Biochemist: The site features a phenylalanine on a helix of the target, a cytidine deaminase from Rhabditida. What are we starting with?

Target: MATTKANLTQFEQELVDKAVGAMEKAYCKYSGFKVGAALVCEDGEIIIGANHENASYGATICAERSAMVTALTKGHRKFKLLAVATELEAPCSPCGICRQYLIEFGDYKVILGSSTSDQIIETTTYGLLPYAFTPKSLDDHEKEAEERNHQEGEKKH

Starting nanobody: QVQLQESGGGLVQPGGSLRLSCAASGRIPSDYAMSWFRQAPGKEREFVATAYLSYDETFYADSVQGRFTVSRDNAKNTVYLQMNSLKPEDTAVYYCAIWKYTRSSKDADYWGQGTQVTVSS

Predicted structure:
Amino acid sequence: MATTKANLTQFEQELVDKAVGAMEKAYCKYSGFKVGAALVCEDGEIIIGANHENASYGATICAERSAMVTALTKGHRKFKLLAVATELEAPCSPCGICRQYLIEFGDYKVILGSSTSDQIIETTTYGLLPYAFTPKSLDDHEKEAEERNHQEGEKKH
Amino acid sequence: QVQLQESGGGLVQPGGSLRLSCAASGRIPSDYAMSWFRQAPGKEREFVATAYLSYDETFYADSVQGRFTVSRDNAKNTVYLQMNSLKPEDTAVYYCAIWKYTRSSKDADYWGQGTQVTVSS
């Protein structure tokens, strides 16, 4: 949902500010495009991240994954809120790799903001990747395969 | 250096309520949070709830969501945990802690000594 920064709670506004501040830690030699992230863990710990570009573009680590990897290494597994900020006036969505990475750990609020405007998009990890392939998708596949095999066994051939 | 003292624990029947208090002996910087943790015998300490000192935002473990409410009284440097609809599995020693909620985990954490909550018939 599109909105403005003033419509966010004070905490969410400050979280966007932390994401903007994290942009200064970016290593973006090749594009110059800074992205920052601020991730709220289940217990309220806030972890920042910034993008780290690589000459091999496939090795690039986005700001969202930078924060998430740090949180996971600290032992966090549940998340409440993620803020992402870029220098574009219009909020910019995470790339497809980052969307898949984020949704692995559930459905939680995502705020997309800007260092150069007050424009905000509020969404969720599910909203960023509708019909995602997730751990639940794998569980559902295993359950359905088990049910099919059971039914075939009961037919006695 | 800040000292924390929990109070309000005790014995309560299932479905009952208790309110825990965590009082700090000194001023806590505004970029800190106060949290409740609990530890049942033979189990690892687990997160219960967090309140920030500078924000109204609060966080709860899934197991207590909707039953527990954290609140604060900044004038008294005190955080409360209102525990409703208590269950036997809520039996534990409850600890309060203060900690800096930014990435730096090396900033000082201060823990109270704990208060026992027992839920049984």

Structural biologist: That is the target's Phe11, which meets the binder's CDR2. CDR3 lies along the target's Asp43 to Ile46, and the binder's framework reaches Glu42 and Lys78. Numbering runs sequentially along each chain, with no antibody scheme. Every structure and effect on binding here comes from prediction, not laboratory measurement.

Biochemist: Does the Ser104Gly variant outperform the starting binder?

Structural biologist: Yes, it is predicted to, and becomes the incumbent. Ser104 in CDR3 has no steady contact, whereas the glycine backbone hydrogen-bonds to the target's Lys74. Glycine's flexibility may let the loop settle there.

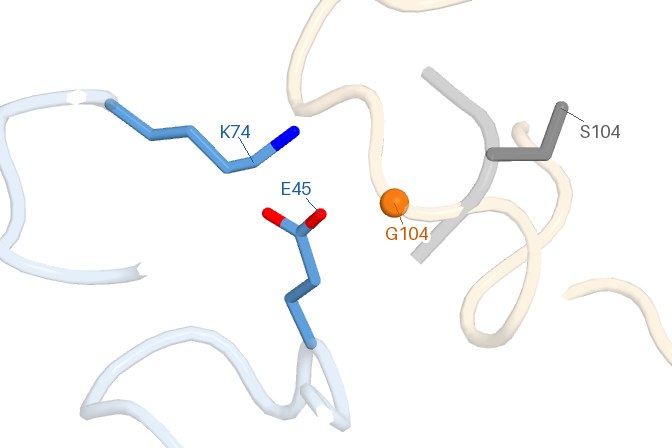
Ser104Gly near the target's Glu45 and Lys74, with the old side chain gray, the new orange and target residues blue. These views use one predicted model apiece and draw its polar contacts as dashes; only those that persist from model to model count as bonds in the text.

Biochemist: Following Lys106Asp, how does the binder compare with the incumbent?

Structural biologist: Predicted binding is far worse. Lys106 in CDR3 rests against the target's Lys74 and hydrogen-bonds to its backbone, but the variant has no reliable pose. Aspartate cannot donate that bond, and its charge may suit the nearby acidic residues poorly.

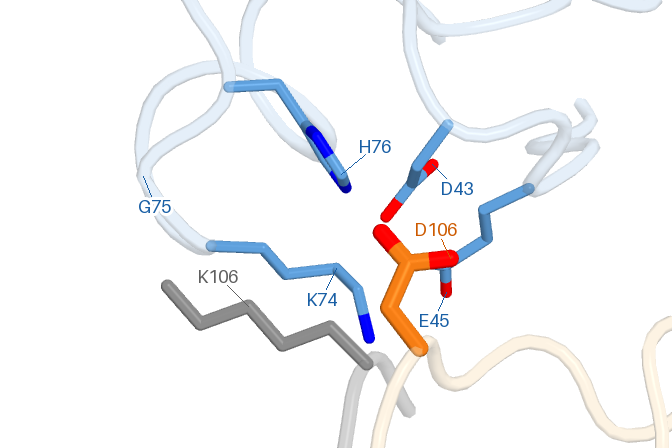
Lys106Asp laid onto the earlier pose, near the target's Glu45, Lys74 and His76.

Biochemist: I only have budget for variants that improve binding. Does Tyr52Ser qualify?

Structural biologist: It doesn't; predicted binding falls sharply. Tyr52 in CDR2 lies against the target's Phe11 and Gly44 and hydrogen-bonds to the Gly44 backbone. With serine, no convincing pose emerges. It keeps a hydroxyl but probably lacks the reach and surface of the ring.

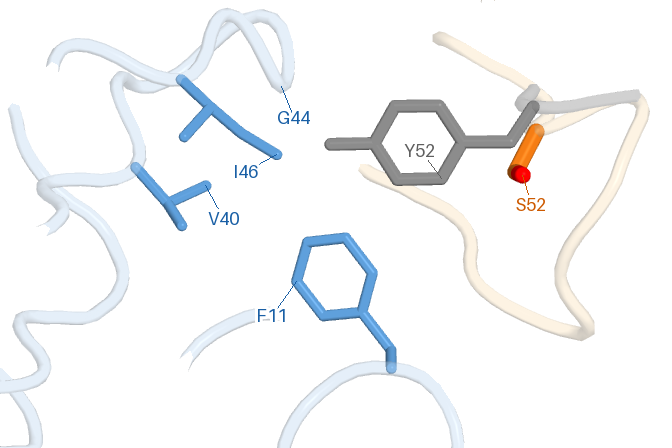
Tyr52Ser beside the target's Phe11, Val40, Gly44 and Ile46.

Biochemist: Does Tyr52Thr with Ser105Lys beat the incumbent?

Structural biologist: No, it is predicted to do far worse, and its placement is uncertain. Threonine removes the ring next to Phe11, while lysine replaces a CDR3 serine whose backbone bonds to the target's Glu45. The ring's loss could suffice, given the serine result, but the changes aren't separated.

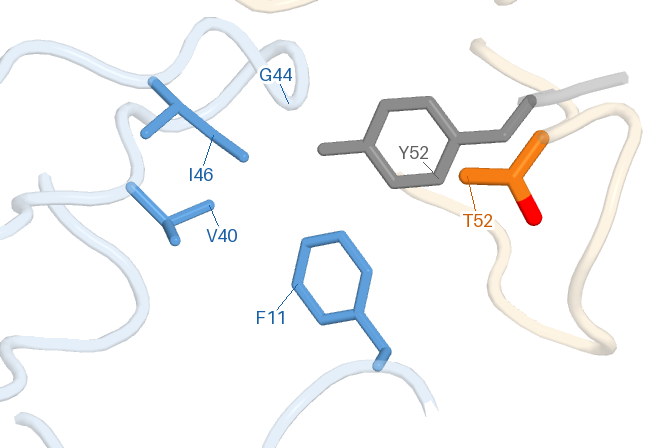
Tyr52Thr beside the target's Phe11, Val40, Gly44 and Ile46.

Biochemist: How does binding compare after Phe59Asn?

Structural biologist: It is predicted to be far weaker. Phe59 in CDR2 nestles among the target's Phe11, Val40, Asp43, Gly44 and Lys80. The variant has no dependable pose, plausibly because a small polar amide cannot replace a ring against those nonpolar surfaces.

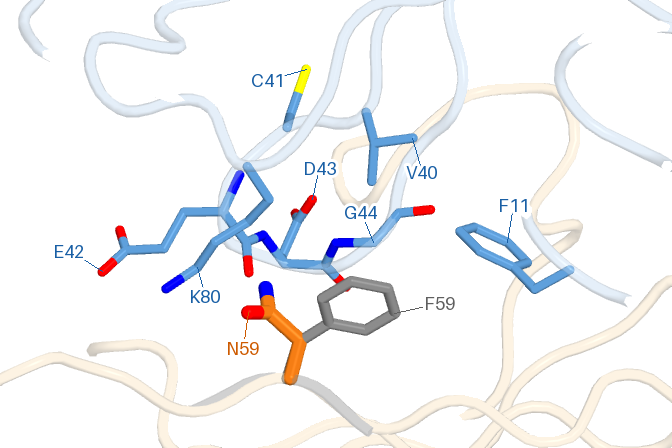
Phe59Asn laid onto the earlier pose, among the target's Phe11, Val40, Gly44 and Lys80.

Biochemist: Does Thr50Leu with Ser105Arg qualify as an improvement?

Structural biologist: It doesn't; predicted binding goes down. Thr50 in CDR2 hydrogen-bonds to the target's Asp43 backbone, whereas leucine, with no hydroxyl, only grazes Asp43 and Gly44. Arg105 just brushes Glu45 and Lys74, without serine's backbone bond. The binder's Tyr60 gains a backbone bond to Lys80, but Phe59 loses Gly44. Either change could be responsible.

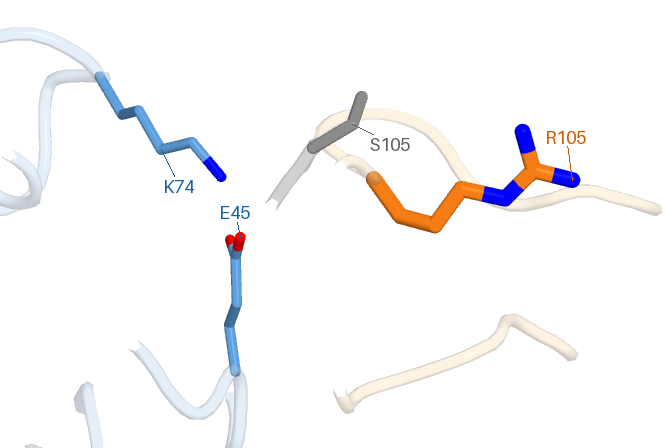
Ser105Arg near the target's Glu45 and Lys74.

Biochemist: Does Tyr55His outperform the incumbent?

Structural biologist: No, it is predicted to underperform. Tyr55 in CDR2 covers Gln10, Phe11 and Glu14 on the target's helix and hydrogen-bonds to Glu14. Histidine leaves the pose in doubt; its smaller, more polar ring may cover that surface less well.

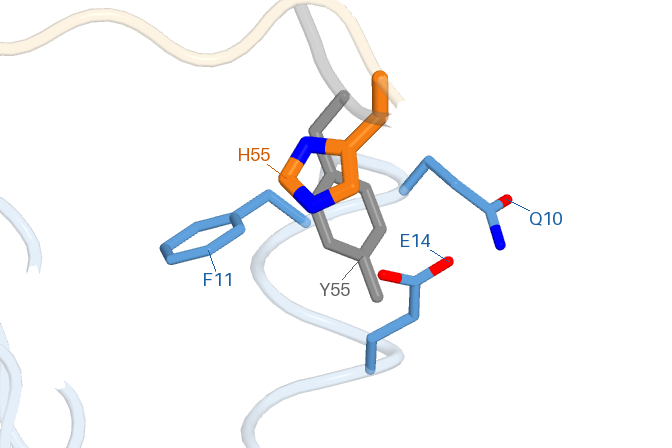
Tyr55His beside the target's Gln10, Phe11 and Glu14.

Biochemist: Where does Tyr55Ser with Phe59Tyr leave binding?

Structural biologist: Far below the incumbent's in the prediction, with no trustworthy pose. Serine strips the ring from the helix, and tyrosine adds a hydroxyl in the snug site by Val40 and Lys80. Both could hurt, so this doesn't tell us whether Tyr59 alone is tolerated.

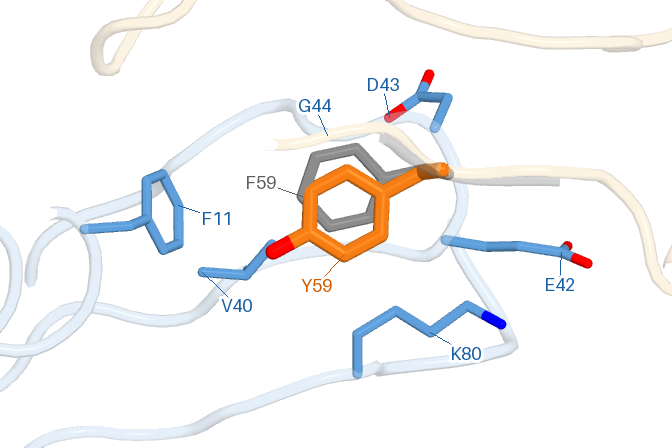
Phe59Tyr among the target's Phe11, Val40, Gly44 and Lys80.

Biochemist: Would Ser105Ala with Lys106Gln earn a place in my budget?

Structural biologist: It would; predicted binding goes up, and both changes enter the incumbent. Yet the hydrogen bonds to the target's Glu45 and Lys74 give way to glancing contact, so contacts don't explain the gain. Removing a positive charge beside Lys74 might help, though aspartate fared badly there. Evidently the lysine itself is dispensable.

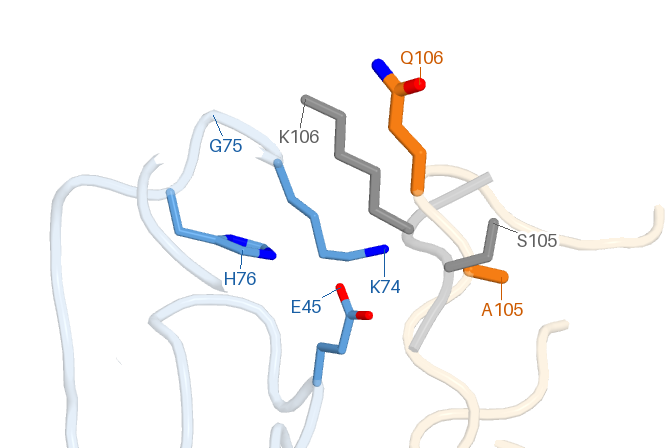
Lys106Gln and Ser105Ala near the target's Glu45, Lys74 and His76.

Biochemist: Does Tyr101Asp bind better than this incumbent?

Structural biologist: No, it is predicted to bind far worse. Tyr101 in CDR3 leans on the target's Ile46, and their backbones hydrogen-bond. The variant adopts a different pose, with Asp101 touching Thr9 and Gln10 and bonding to the Gln10 and Phe11 backbones. The ring probably helps hold the original arrangement, covering isoleucine as a carboxylate cannot.

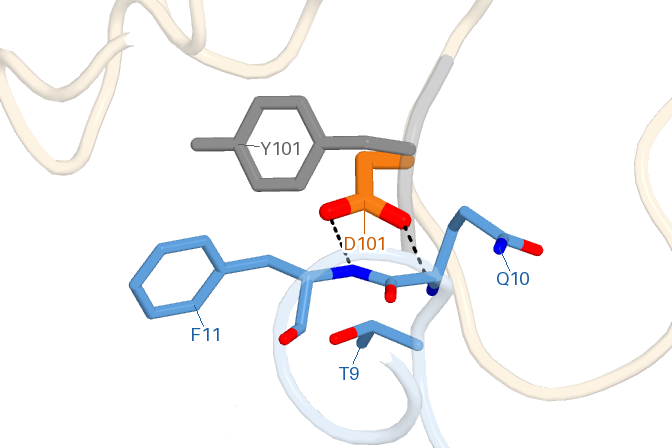
Tyr101Asp by the target's Thr9, Gln10 and Phe11, with the old binder laid onto the new pose.

Biochemist: Following Tyr52Phe and Thr102Lys, how does the binder compare?

Structural biologist: Predicted binding is worse. Phe52 still meets the target's Phe11 and Gly44 but has no hydroxyl for the backbone bond. In CDR3, position 102 trades faint contact with Lys18 and Ile46 for faint contact with Glu45, and Tyr101 lets go of Ile46. Phe59 swaps Asp43 for Phe11, Trp99 gains Gly44, and Tyr60's backbone bonds to Lys80. The missing hydroxyl and the disturbed CDR3 are both suspects.

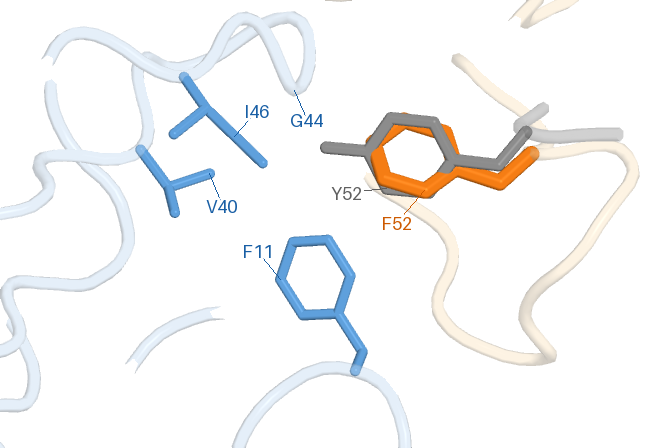
Tyr52Phe beside the target's Phe11, Val40, Gly44 and Ile46.

Biochemist: Is Phe59Gly with Tyr101Phe worth funding for better binding?

Structural biologist: No; predicted binding drops steeply, and no pose is credible. Glycine removes the ring that sits against the target's Val40, Asp43, Gly44 and Lys80. Phe101 could in principle still cover Ile46, so I suspect the glycine, though neither change appears alone.

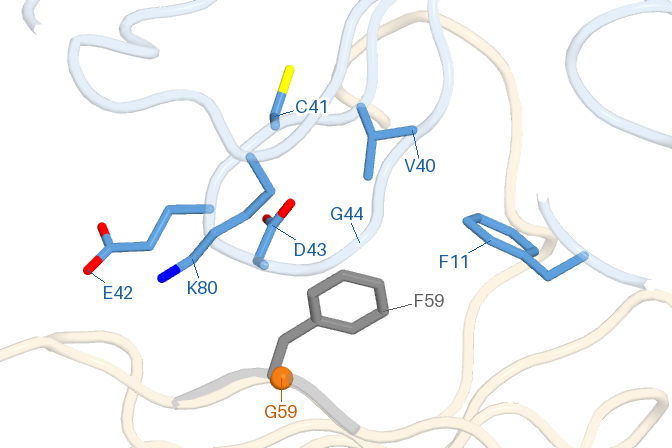
Phe59Gly laid onto the earlier pose, among the target's Val40, Asp43, Gly44 and Lys80.

Biochemist: Does Tyr32Arg with Leu53Thr outperform the incumbent?

Structural biologist: Yes, it is predicted to, and both changes carry forward. Neither position 32 in CDR1 nor 53 in CDR2 touches the target steadily, before or after. An effect on loop shape or overall charge is possible, but contacts offer no explanation.

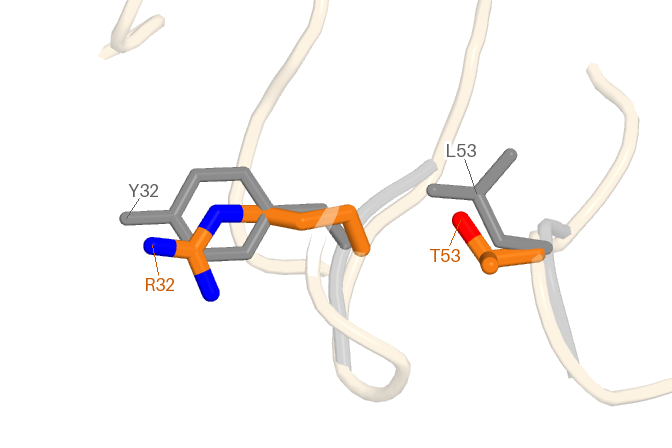
Tyr32Arg and Leu53Thr, with no target residue close enough to draw.

Biochemist: How does Glu57Asp with Arg103Leu compare?

Structural biologist: It is expected to bind far worse. Glu57 in CDR2 touches the target's Phe11 and hydrogen-bonds to Thr9; the shorter aspartate keeps only Phe11. Tyr55 also loses Gln10, and Phe59 loses Asp43. Leu103 in CDR3 retains arginine's backbone bond to Lys74. That points toward lost reach at 57, although removing arginine's charge could matter too.

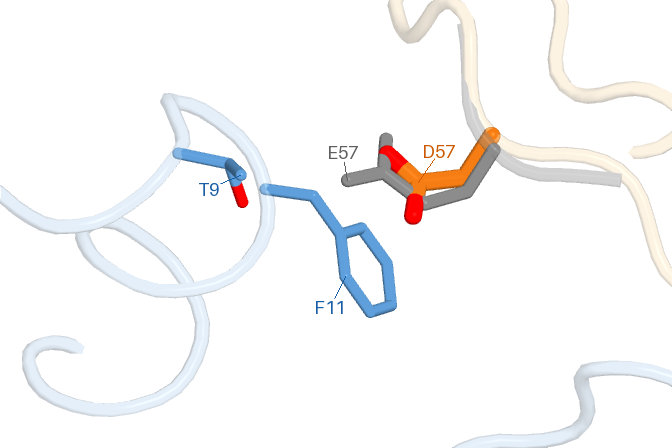
Glu57Asp beside the target's Thr9 and Phe11.

Biochemist: Does Thr50Gly with Tyr52Trp qualify for my budget?

Structural biologist: It doesn't; predicted binding is far lower. Trp52 keeps tyrosine's contacts, including the bond to the target's Gly44, and adds Ile46. Gly50, however, loses the bond to Asp43. The binder's Phe47 leaves Glu42 and Glu57 leaves Thr9, while Asp62 gains a backbone bond to Glu42. The missing threonine, the bulkier ring or both may unsettle the fit.

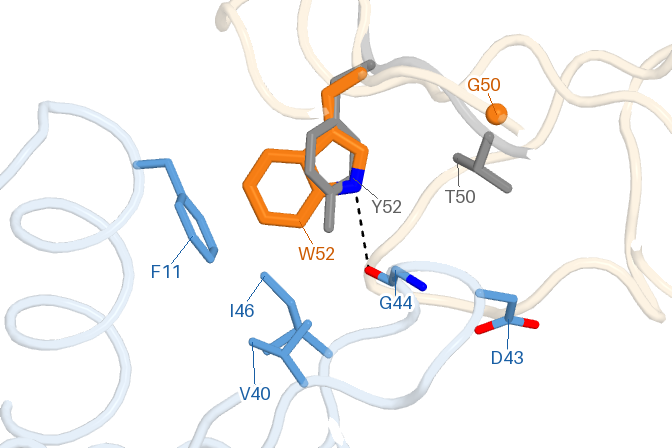
Tyr52Trp and Thr50Gly near the target's Phe11, Asp43, Gly44 and Ile46.

Biochemist: Does Tyr52Glu with Gly104Tyr beat the incumbent?

Structural biologist: No, it is predicted to fall far short, without a reliable pose. Glutamate puts a charge where a ring met the target's Phe11. Gly104 now only skims Glu45 and Lys74, and tyrosine there may crowd the surface or restrict the loop. Either could account for it.

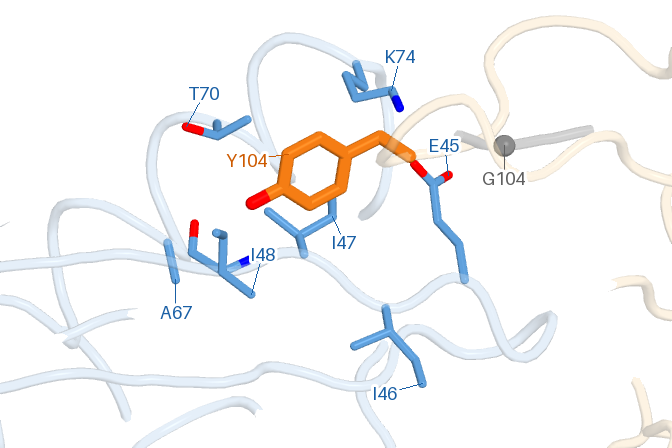
Gly104Tyr laid onto the earlier pose, near the target's Glu45, Ile46, Thr70 and Lys74.

Biochemist: Following Tyr52His, how does binding compare?

Structural biologist: It is far worse in the prediction. Histidine still touches the target's Phe11 and bonds to the Gly44 backbone, but no longer lies against Gly44. The pose shifts, separating Tyr55 from Gln10 and Glu57 from Thr9. Keeping the bond seems insufficient without tyrosine's size and shape.

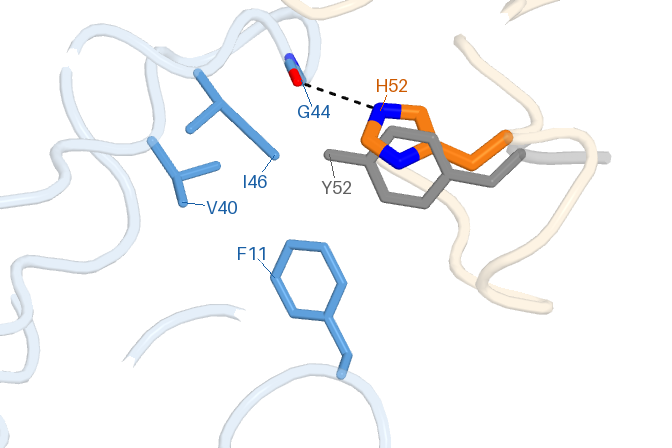
Tyr52His beside the target's Phe11, Val40, Gly44 and Ile46.

Biochemist: Which design comes out best overall?

Structural biologist: The one carrying Tyr32Arg, Leu53Thr, Ser104Gly, Ser105Ala and Lys106Gln. It is predicted to bind far better than the start, with a confidently modelled interface.

Final nanobody: QVQLQESGGGLVQPGGSLRLSCAASGRIPSDRAMSWFRQAPGKEREFVATAYTSYDETFYADSVQGRFTVSRDNAKNTVYLQMNSLKPEDTAVYYCAIWKYTRGAQDADYWGQGTQVTVSS

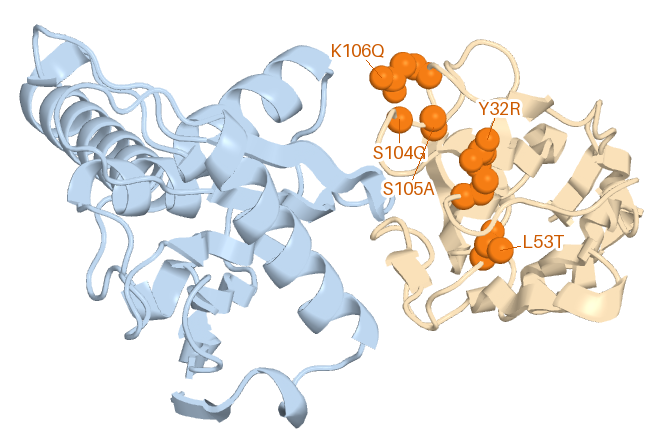
The final complex, with the target pale blue, the binder pale orange and side chains that differ from the start as orange spheres.

Biochemist: So what does this target want from a binder?

Structural biologist: The predictions favor aromatic rings around the target's Phe11: the binder's Tyr52, which also bonds to the Gly44 backbone, Tyr55 along the helix, and Phe59 against Val40 and Lys80. Tyr101 covers Ile46 and pairs with its backbone. Thr50's hydroxyl and Glu57's reach appear useful at Asp43 and Thr9, though both were changed only alongside other residues. Phe47 and Trp99 lie against the Glu42 to Glu45 stretch, and Asp62 forms a salt bridge with Lys78, but none of them was varied.

Near the target's Lys74, the predictions favor glycine at 104 and the neutral pair Ala105 and Gln106. Arg32 with Thr53 helps without steady contact. Avoid aspartate at 101 or 106, and avoid trading the CDR2 rings for smaller, more polar side chains, even histidine.